# Substitutions in a minibinder against a DinB family protein

The target is a DinB family protein from Cytophagales, possibly a single domain of it.

Target sequence: MTVHFFSTLLFISLSGTAFAQPSPYLTEMAEQWKNSATYILDVAEQMPDSGYAYKPVADEMRFDEQLLHIASNMLWLSSTHLTTQKPPFTDAQLKQLAGKPKSEIIATLRQSLAFAQLAMENLPIGELDQTVKFFAGPKTKRQIINLMHDHLTHHRAQTIVYLRLNGIKPPSYVGW

Its binding site combines hydrophobic residues from helices (Trp76, Leu77, Leu147) and a loop (Phe134, Phe135). It also offers polar His69, Ser72, Asn73 and His151, and charged Asp91, Lys95 and Lys133.

The 76-residue binder meets this site mainly through helices 2 and 3.

Starting sequence: STPEEDEELKSFFTEDAVALVELNAENAKDFGLDPKNKEQVENLIEIVIETASKTFKNDTPEFKAKTRQLVLMFLR

Backbone model:
């Protein structure tokens, strides 16, 4: 009787907490994502409210549309492929946000960045190599995470040019 | 198609469903989907039909066919 009692406690401990070692990839990407989120949020804060409608040329997005595009993309990739959690905004809500106050655009972006971060951090151990459907052919969940971060970096670099064209010094690089 | 035909197609859907399909098409194009690449377009349609059917709890053949048409409309 006493030996069975000790074995039962070990099983409960192992089943509840035993996989606390996350993938090195997910740990490193989560750190980088946190810095990337701070970086784009700092870019968004440095543009004055009057600059949120700015277009460098007629064919480019407005500054606020760049930020909403970043948010839309990470919500699309994470909610489609990485998590079953409901995203913080419906697709209709995202479509309506261009032209809204700076504070609302930043709040949308912050919540979207947080949702994508949780989707990566909560990804079940061993799922990184699972394939998902993608328009360009099957991708691993790791490839989807890399793509999500690449797209953020791509559009963040564009928004930094928007700042410079408006005479605003961009935030310091923090891409680690 | 004409603007009237586009509006008739959209009227089959709720605003939320139209927005879901539009954002999927926009994001795929942003990632370099070529509207002339039949395999990419069919892959996207499959993904969008699955997503929309789950989200709006509708897997009827009519809903799937209309969803395909709506994806193609936004890819133009």
């Amino acid at each position: 009787m006493t030996v069975h009692f000790f074995s039962t406690l070990l099983f409960i401990s192992l089943s509840g907490t035993a996989f606390a070692q996350p993938s090195p990839y997910l740990t490193e990407m989560a750190e980088q994502w946190k810095n990337s989120a701070t970086y784009i949020l700092d870019v968004a804060e440095q543009m004055p409210d009057s600059g949120y409608a700015y277009k460098p040329v007629a064919d480019e997005m407005r500054f606020d549309e760049q930020l909403l595009h970043i948010a839309s993309n990470m919500l699309w990739l994470s909610s489609t492929h990485l998590t079953t959690q409901k995203p913080p905004f419906t697709d209709a809500q995202l479509k309506q946000l261009a032209g809204k106050p700076k504070s609302e655009i930043i709040a949308t972006l912050r919540q979207s960045l947080a949702f994508a971060q949780l989707a990566m951090e909560n990804l079940p151990i061993g799922e990184l190599d699972q394939t998902v459907k993608f328009f360009a052919g099957p991708k691993t969940k790791r490839q989807i995470i890399n793509l999500m971060h690449d797209h953020l970096t791509h559009h963040r670099a564009q928004t930094i040019v928007y700042l410079r064209l408006n005479g605003i010094k961009p935030p310091s690089y923090v891409g680690w | 198609s004409t603007p009237e035909e586009d509006e008739e197609l959209k009227s089959f859907f709720t605003e939320d469903a139209v927005a879901l399909v539009e954002l999927n098409a926009e994001n795929a194009k942003d990632f370099g989907l070529d509207p002339k690449n039949k395999e990419q377009v069919e892959n996207l349609i499959e993904i969008v039909i699955e997503t929309a059917s789950k989200t709006f709890k509708n897997d009827t053949p009519e809903f799937k066919a209309k969803t395909r048409q709506l994806v193609l409309m936004f890819l133009r």

All structures and changes in binding here come from computation, not measurement. Each step modifies the reference, meaning the best design so far, and only improvements are carried forward. Substitutions are always in the binder.

## Leucine 23 to lysine, leucine 44 to alanine

These substitutions are predicted to make the binder less sticky toward the target. Leu23 in helix 2 rests against target Asp91, Leu94 and Lys95, whereas lysine keeps only Asp91. Position 44 in helix 3 grazes target Phe135 either way. Lost hydrophobic packing may be responsible, but neither substitution is tested alone.

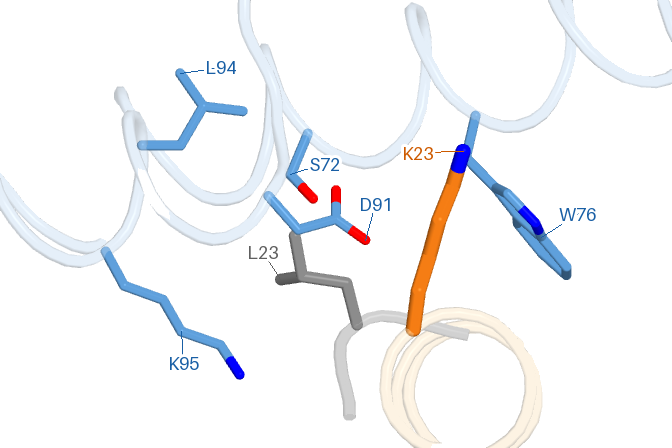
Leucine 23 to lysine near target Asp91, Leu94 and Lys95, with the old side chain gray, the new orange and target residues blue. In every panel, a dashed line is a polar contact in that particular model; the discussion ignores those that don't recur across predictions.

## Phenylalanine 31 to leucine

With leucine at 31, predicted binding improves over the reference. This helix 2 position keeps its contacts with target Trp76, Leu77, Phe135, Leu147 and His151 but leaves Asn73. Binder Glu26 also loses its salt bridge to target Lys95. A smaller, more flexible hydrophobic side chain may fit this pocket better than a rigid ring. This design becomes the reference.

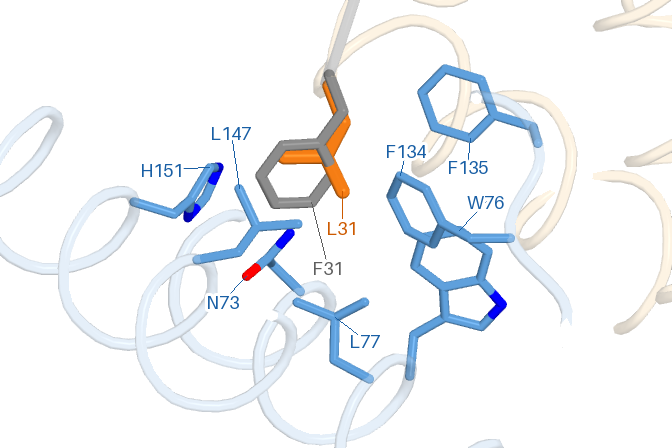
Phenylalanine 31 to leucine among target Trp76, Leu77, Phe135, Leu147 and His151.

## Glutamate 22 to aspartate, leucine 31 to phenylalanine

Computed binding is weaker for this pair. In helix 2, the shorter Asp22 preserves the salt bridge to target Lys95. Phe31 again touches target Asn73, to which binder Asn27 gains a hydrogen bond. The result agrees with the earlier preference for leucine, although aspartate may contribute.

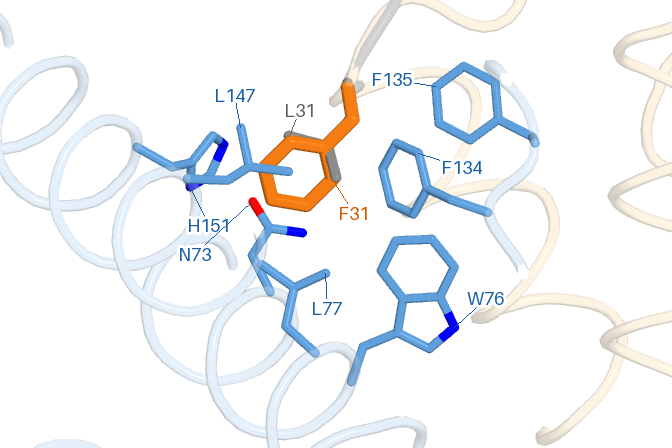
Leucine 31 to phenylalanine among target Asn73, Trp76, Leu77 and Phe135.

## Glutamate 50 to tyrosine

The predicted verdict on tyrosine at 50 is neutral. Glu50 in helix 3 forms a salt bridge with target Lys133, while tyrosine finds no lasting partner. The bridge seems to add little, perhaps because water competes for both charges.

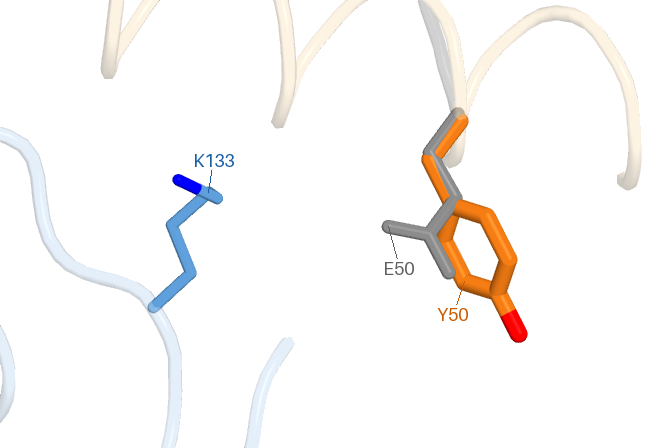
Glutamate 50 to tyrosine near target Lys133.

## Alanine 28 to lysine

Lysine at 28 is expected to render the binder far less sticky. Ala28 in helix 2 sits against target Phe135. Lysine also reaches target Trp76, but binder Asn24 and Asn27 lose their packing against that ring, and binder Leu23 leaves target Leu94. A long, charged side chain probably disrupts a closely fitted hydrophobic spot.

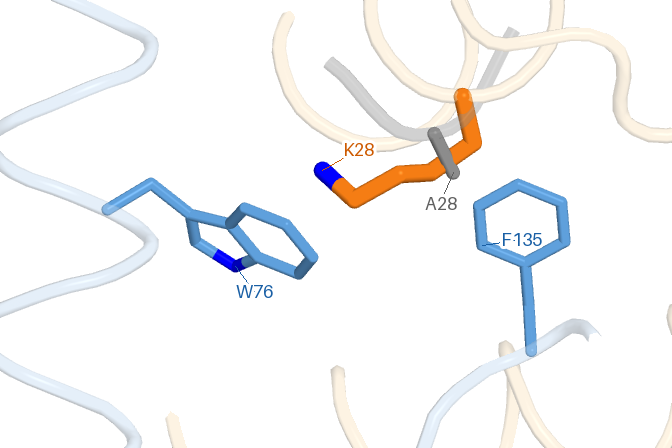
Alanine 28 to lysine beside target Trp76 and Phe135.

## Asparagine 27 to isoleucine

With isoleucine at 27, modelled binding holds steady. Asn27 in helix 2 hydrogen-bonds to target Ser72 and lies against Trp76. Isoleucine gives up the bond but touches target Ser72, Asn73 and Trp76, while binder Leu23 loses contact with target Lys95. New packing may offset these losses. The reference keeps asparagine.

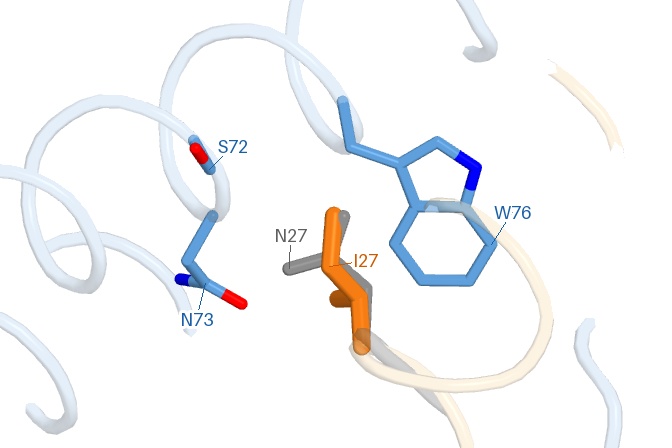
Asparagine 27 to isoleucine beside target Ser72, Asn73 and Trp76.

## Glycine 32 to arginine

Computed binding is essentially unaltered by arginine at 32. Both residues only skim target Phe135 from a binder loop, which probably leaves room for the larger one. Packing lapses between binder Asn24 and target Trp76, and between binder Leu31 and target His151, without evident cost.

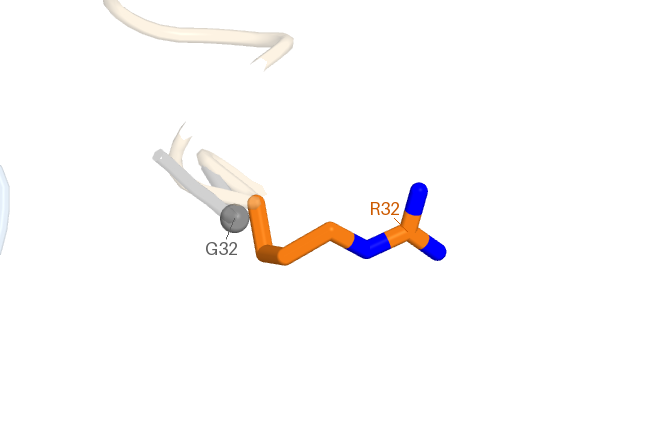
Glycine 32 to arginine, with no target residue near enough to draw.

## Glutamate 39 to tryptophan

Tryptophan at 39 is a predicted loss. Glu39 in helix 3 hardly reaches target Phe135, whereas tryptophan lies against the target loop at Ala136 and Gly137. The contacts do not explain the decline, but they show that added contact need not help.

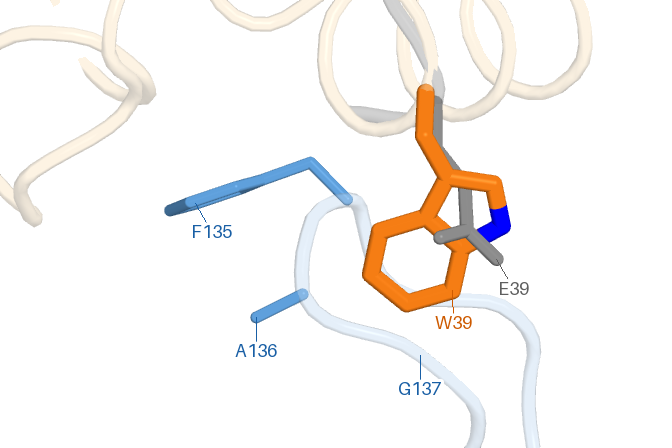
Glutamate 39 to tryptophan near target Phe135, Ala136 and Gly137.

## Glutamate 39 to methionine, leucine 44 to valine

Together these make the modelled binder less sticky. Position 39 stays marginal to target Phe135. Valine at 44 loses leucine's faint contact with target Trp76, and binder Ala28 no longer rests on target Phe135. Valine is shorter and less suited to helices, so it may support this region poorly, though methionine's share is unknown.

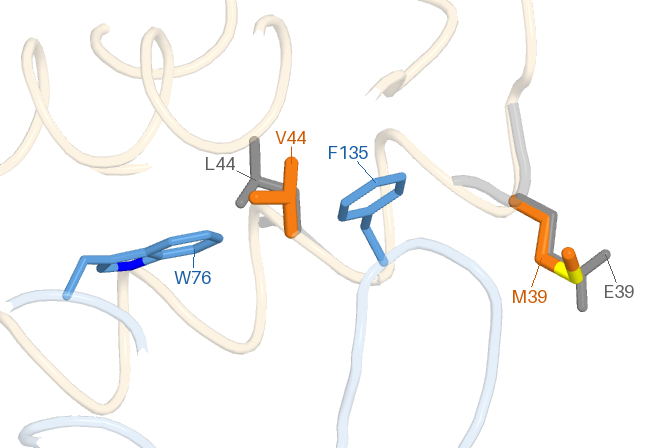
Leucine 44 to valine and glutamate 39 to methionine, with target Trp76 and Phe135.

## Glutamate 39 to glutamine

With glutamine at 39, predicted binding stays level with the reference. Both side chains merely brush target Phe135. Glutamine keeps roughly the same shape without the charge, suggesting that the charge is dispensable.

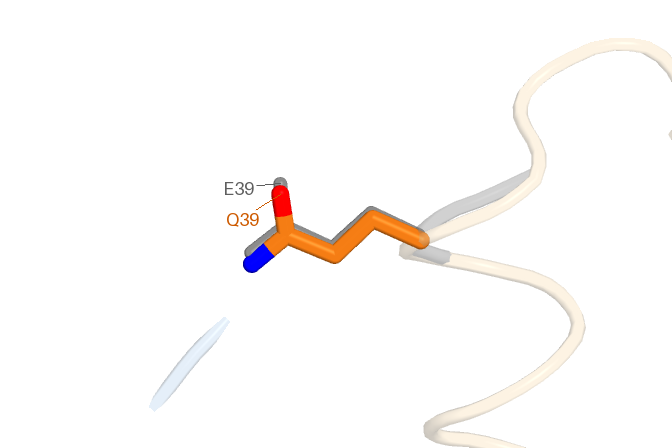
Glutamate 39 to glutamine, with no target residue within drawing distance.

## Aspartate 16 to phenylalanine, glutamate 22 to glutamine

Weaker binding is computed for these helix 2 substitutions. Asp16 scarcely meets target Ala92, while phenylalanine settles against Thr90 and Ala92. Gln22 loses the salt bridge and packing with target Lys95, which pairs with binder Glu26 instead. Binder Leu23 also leaves target Leu94. These losses may outweigh the new packing, but the substitutions cannot be judged separately.

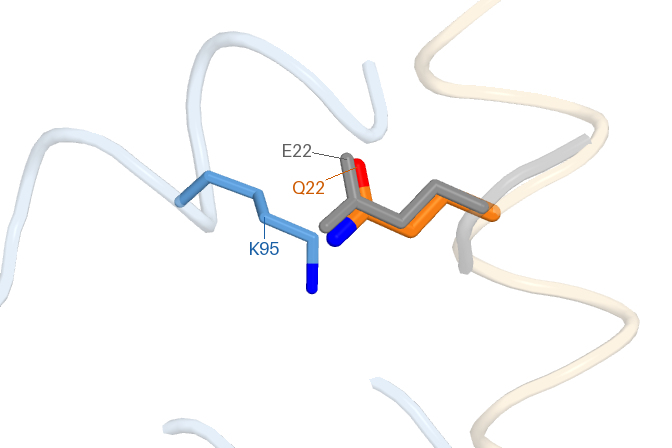
Glutamate 22 to glutamine near target Lys95.

## Alanine 28 to arginine

The predicted verdict on arginine at 28 is a large loss. Like lysine, it adds target Trp76 to alanine's contact with Phe135. Both results suggest that a long, positive side chain fits poorly against these rings, although they do not separate size from charge.

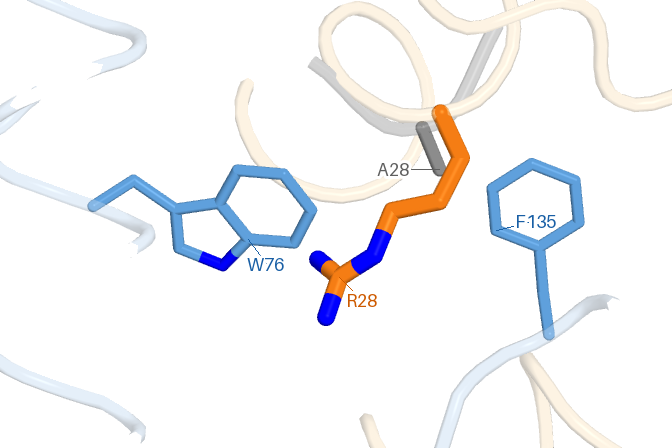
Alanine 28 to arginine beside target Trp76 and Phe135.

## Leucine 31 to tryptophan, glutamine 40 to tryptophan

The two tryptophans are predicted to leave the binder far less sticky. Trp31 adds target Asn73 and Phe134 to leucine's contacts, and Trp40 in helix 3 adds target Ala136 to Phe135. Farther away, binder Ala19 shifts from target Asp91 and Ala92 to Thr90, and binder Asp16 gains a salt bridge to target Lys86. Binder Glu22 loses its packing against target Lys95 and approaches the like-charged Asp91. Extra bulk at either position may displace helix 2.

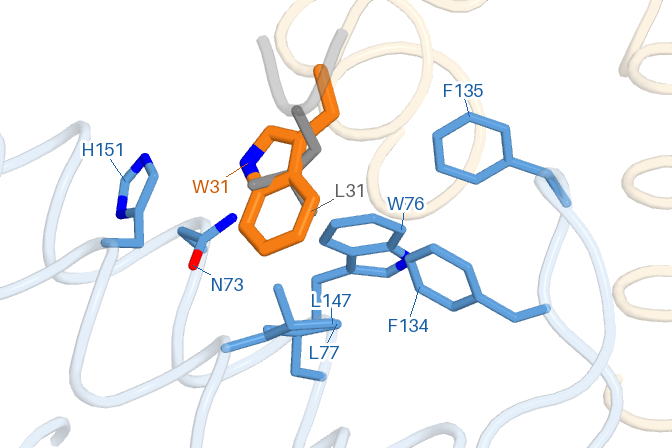
Leucine 31 to tryptophan among target Asn73, Trp76, Phe134 and Phe135.

## Leucine 33 to alanine

With alanine at 33, expected binding holds steady. This loop position touches target Phe135 with either side chain, so leucine's extra carbons appear to contribute little.

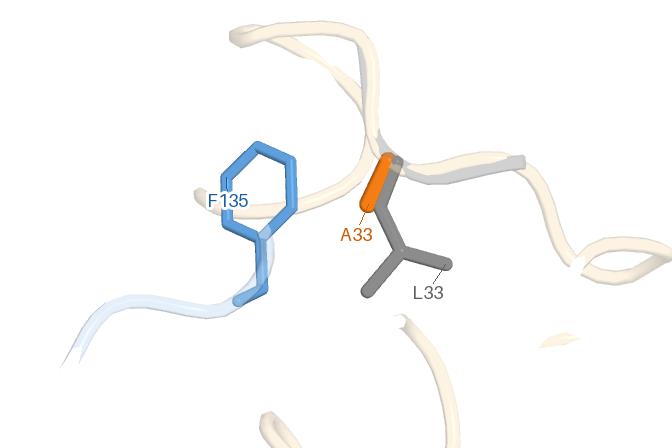
Leucine 33 to alanine beside target Phe135.

## Leucine 20 to isoleucine, glutamate 39 to asparagine

Computed binding weakens with this pair. In helix 2, Ile20 firms up a slight contact with target Asp91, while position 39 still only grazes target Phe135. Binder Asn27 gains a hydrogen bond to the backbone of target Asn73. These contacts leave the decline unexplained, though both new residues favor helices less than those they replace.

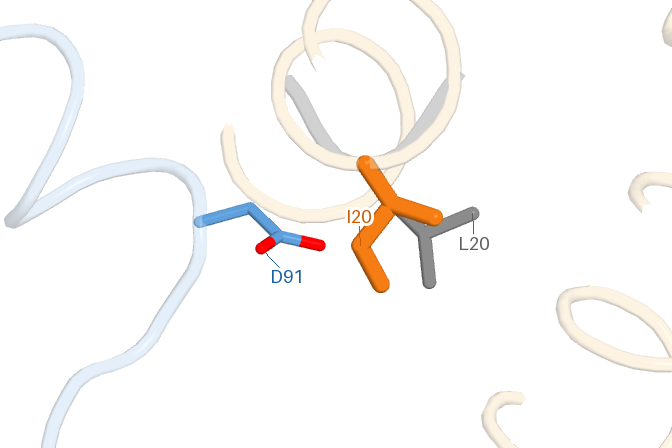
Leucine 20 to isoleucine near target Asp91.

## Asparagine 24 to serine, aspartate 30 to serine

The two serines in helix 2 bring a predicted gain. Ser24 preserves the hydrogen bond and packing with target Trp76. Ser30 keeps the hydrogen bond to target His69, but loses packing there and the bond to His151. Binder Asn27 now nestles against target Asn73 and hydrogen-bonds to its side chain and backbone. Smaller neighbors may let Asn27 seat better, though neither serine can take sole credit. This design becomes the reference.

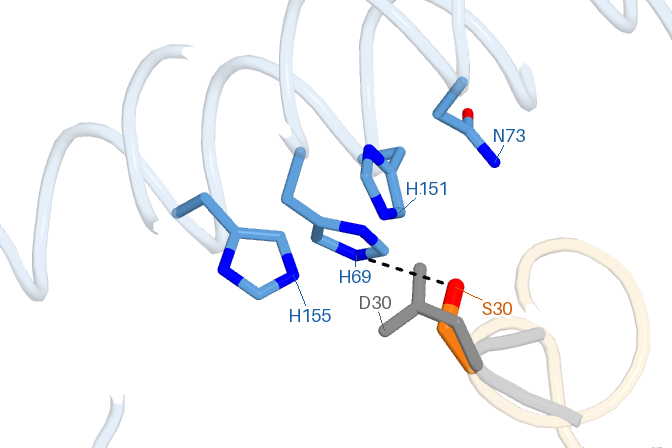
Aspartate 30 to serine near target His69, Asn73, His151 and His155.

## Glutamate 50 to lysine

Lysine at 50 leaves the modelled binder about as sticky as before. The salt bridge to target Lys133 disappears and the new lysine makes no stable contact, while binder Asn43 gains a hydrogen bond to Lys133. As with tyrosine, the bridge appears expendable. The reference keeps glutamate.

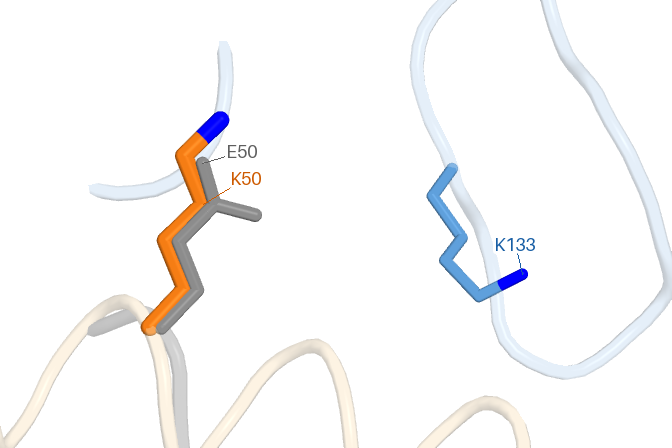
Glutamate 50 to lysine near target Lys133.

## The final design

The best design carries phenylalanine 31 to leucine, asparagine 24 to serine and aspartate 30 to serine. It is predicted to bind far better than the start, and its interface is modelled with confidence.

Final sequence: STPEEDEELKSFFTEDAVALVELSAENAKSLGLDPKNKEQVENLIEIVIETASKTFKNDTPEFKAKTRQLVLMFLR

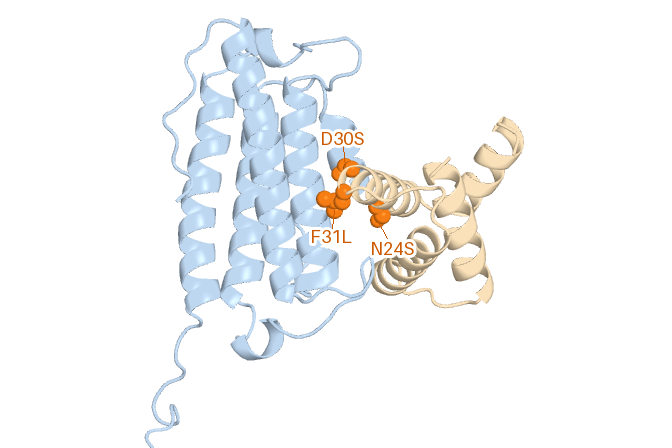
The final complex, with the target pale blue, the binder pale orange and side chains that differ from the start as orange spheres.

## What this target wants

The predictions favor a helix 2 that fits closely against target Trp76 and Phe135. On the binder, that means leucine rather than phenylalanine at 31, a small alanine at 28, and serines together at 24 and 30. Position 27 accepts either hydrogen-bonding asparagine or hydrophobic isoleucine.

Paired substitutions suggest, less firmly, keeping binder Leu23 and Leu44, along with an acidic residue at 22 facing target Lys95. Binder Gln40, Asn43 and Ile47 line the target loop from Lys133 to Phe135, but their individual importance is untested. Positions 32, 33 and 50 tolerate the substitutions tried, and 39 accepts glutamine but fares worse with tryptophan.

Above all, the predictions argue against long, positive side chains at 28 and against tryptophans together at 31 and 40, even though these touch more of the target.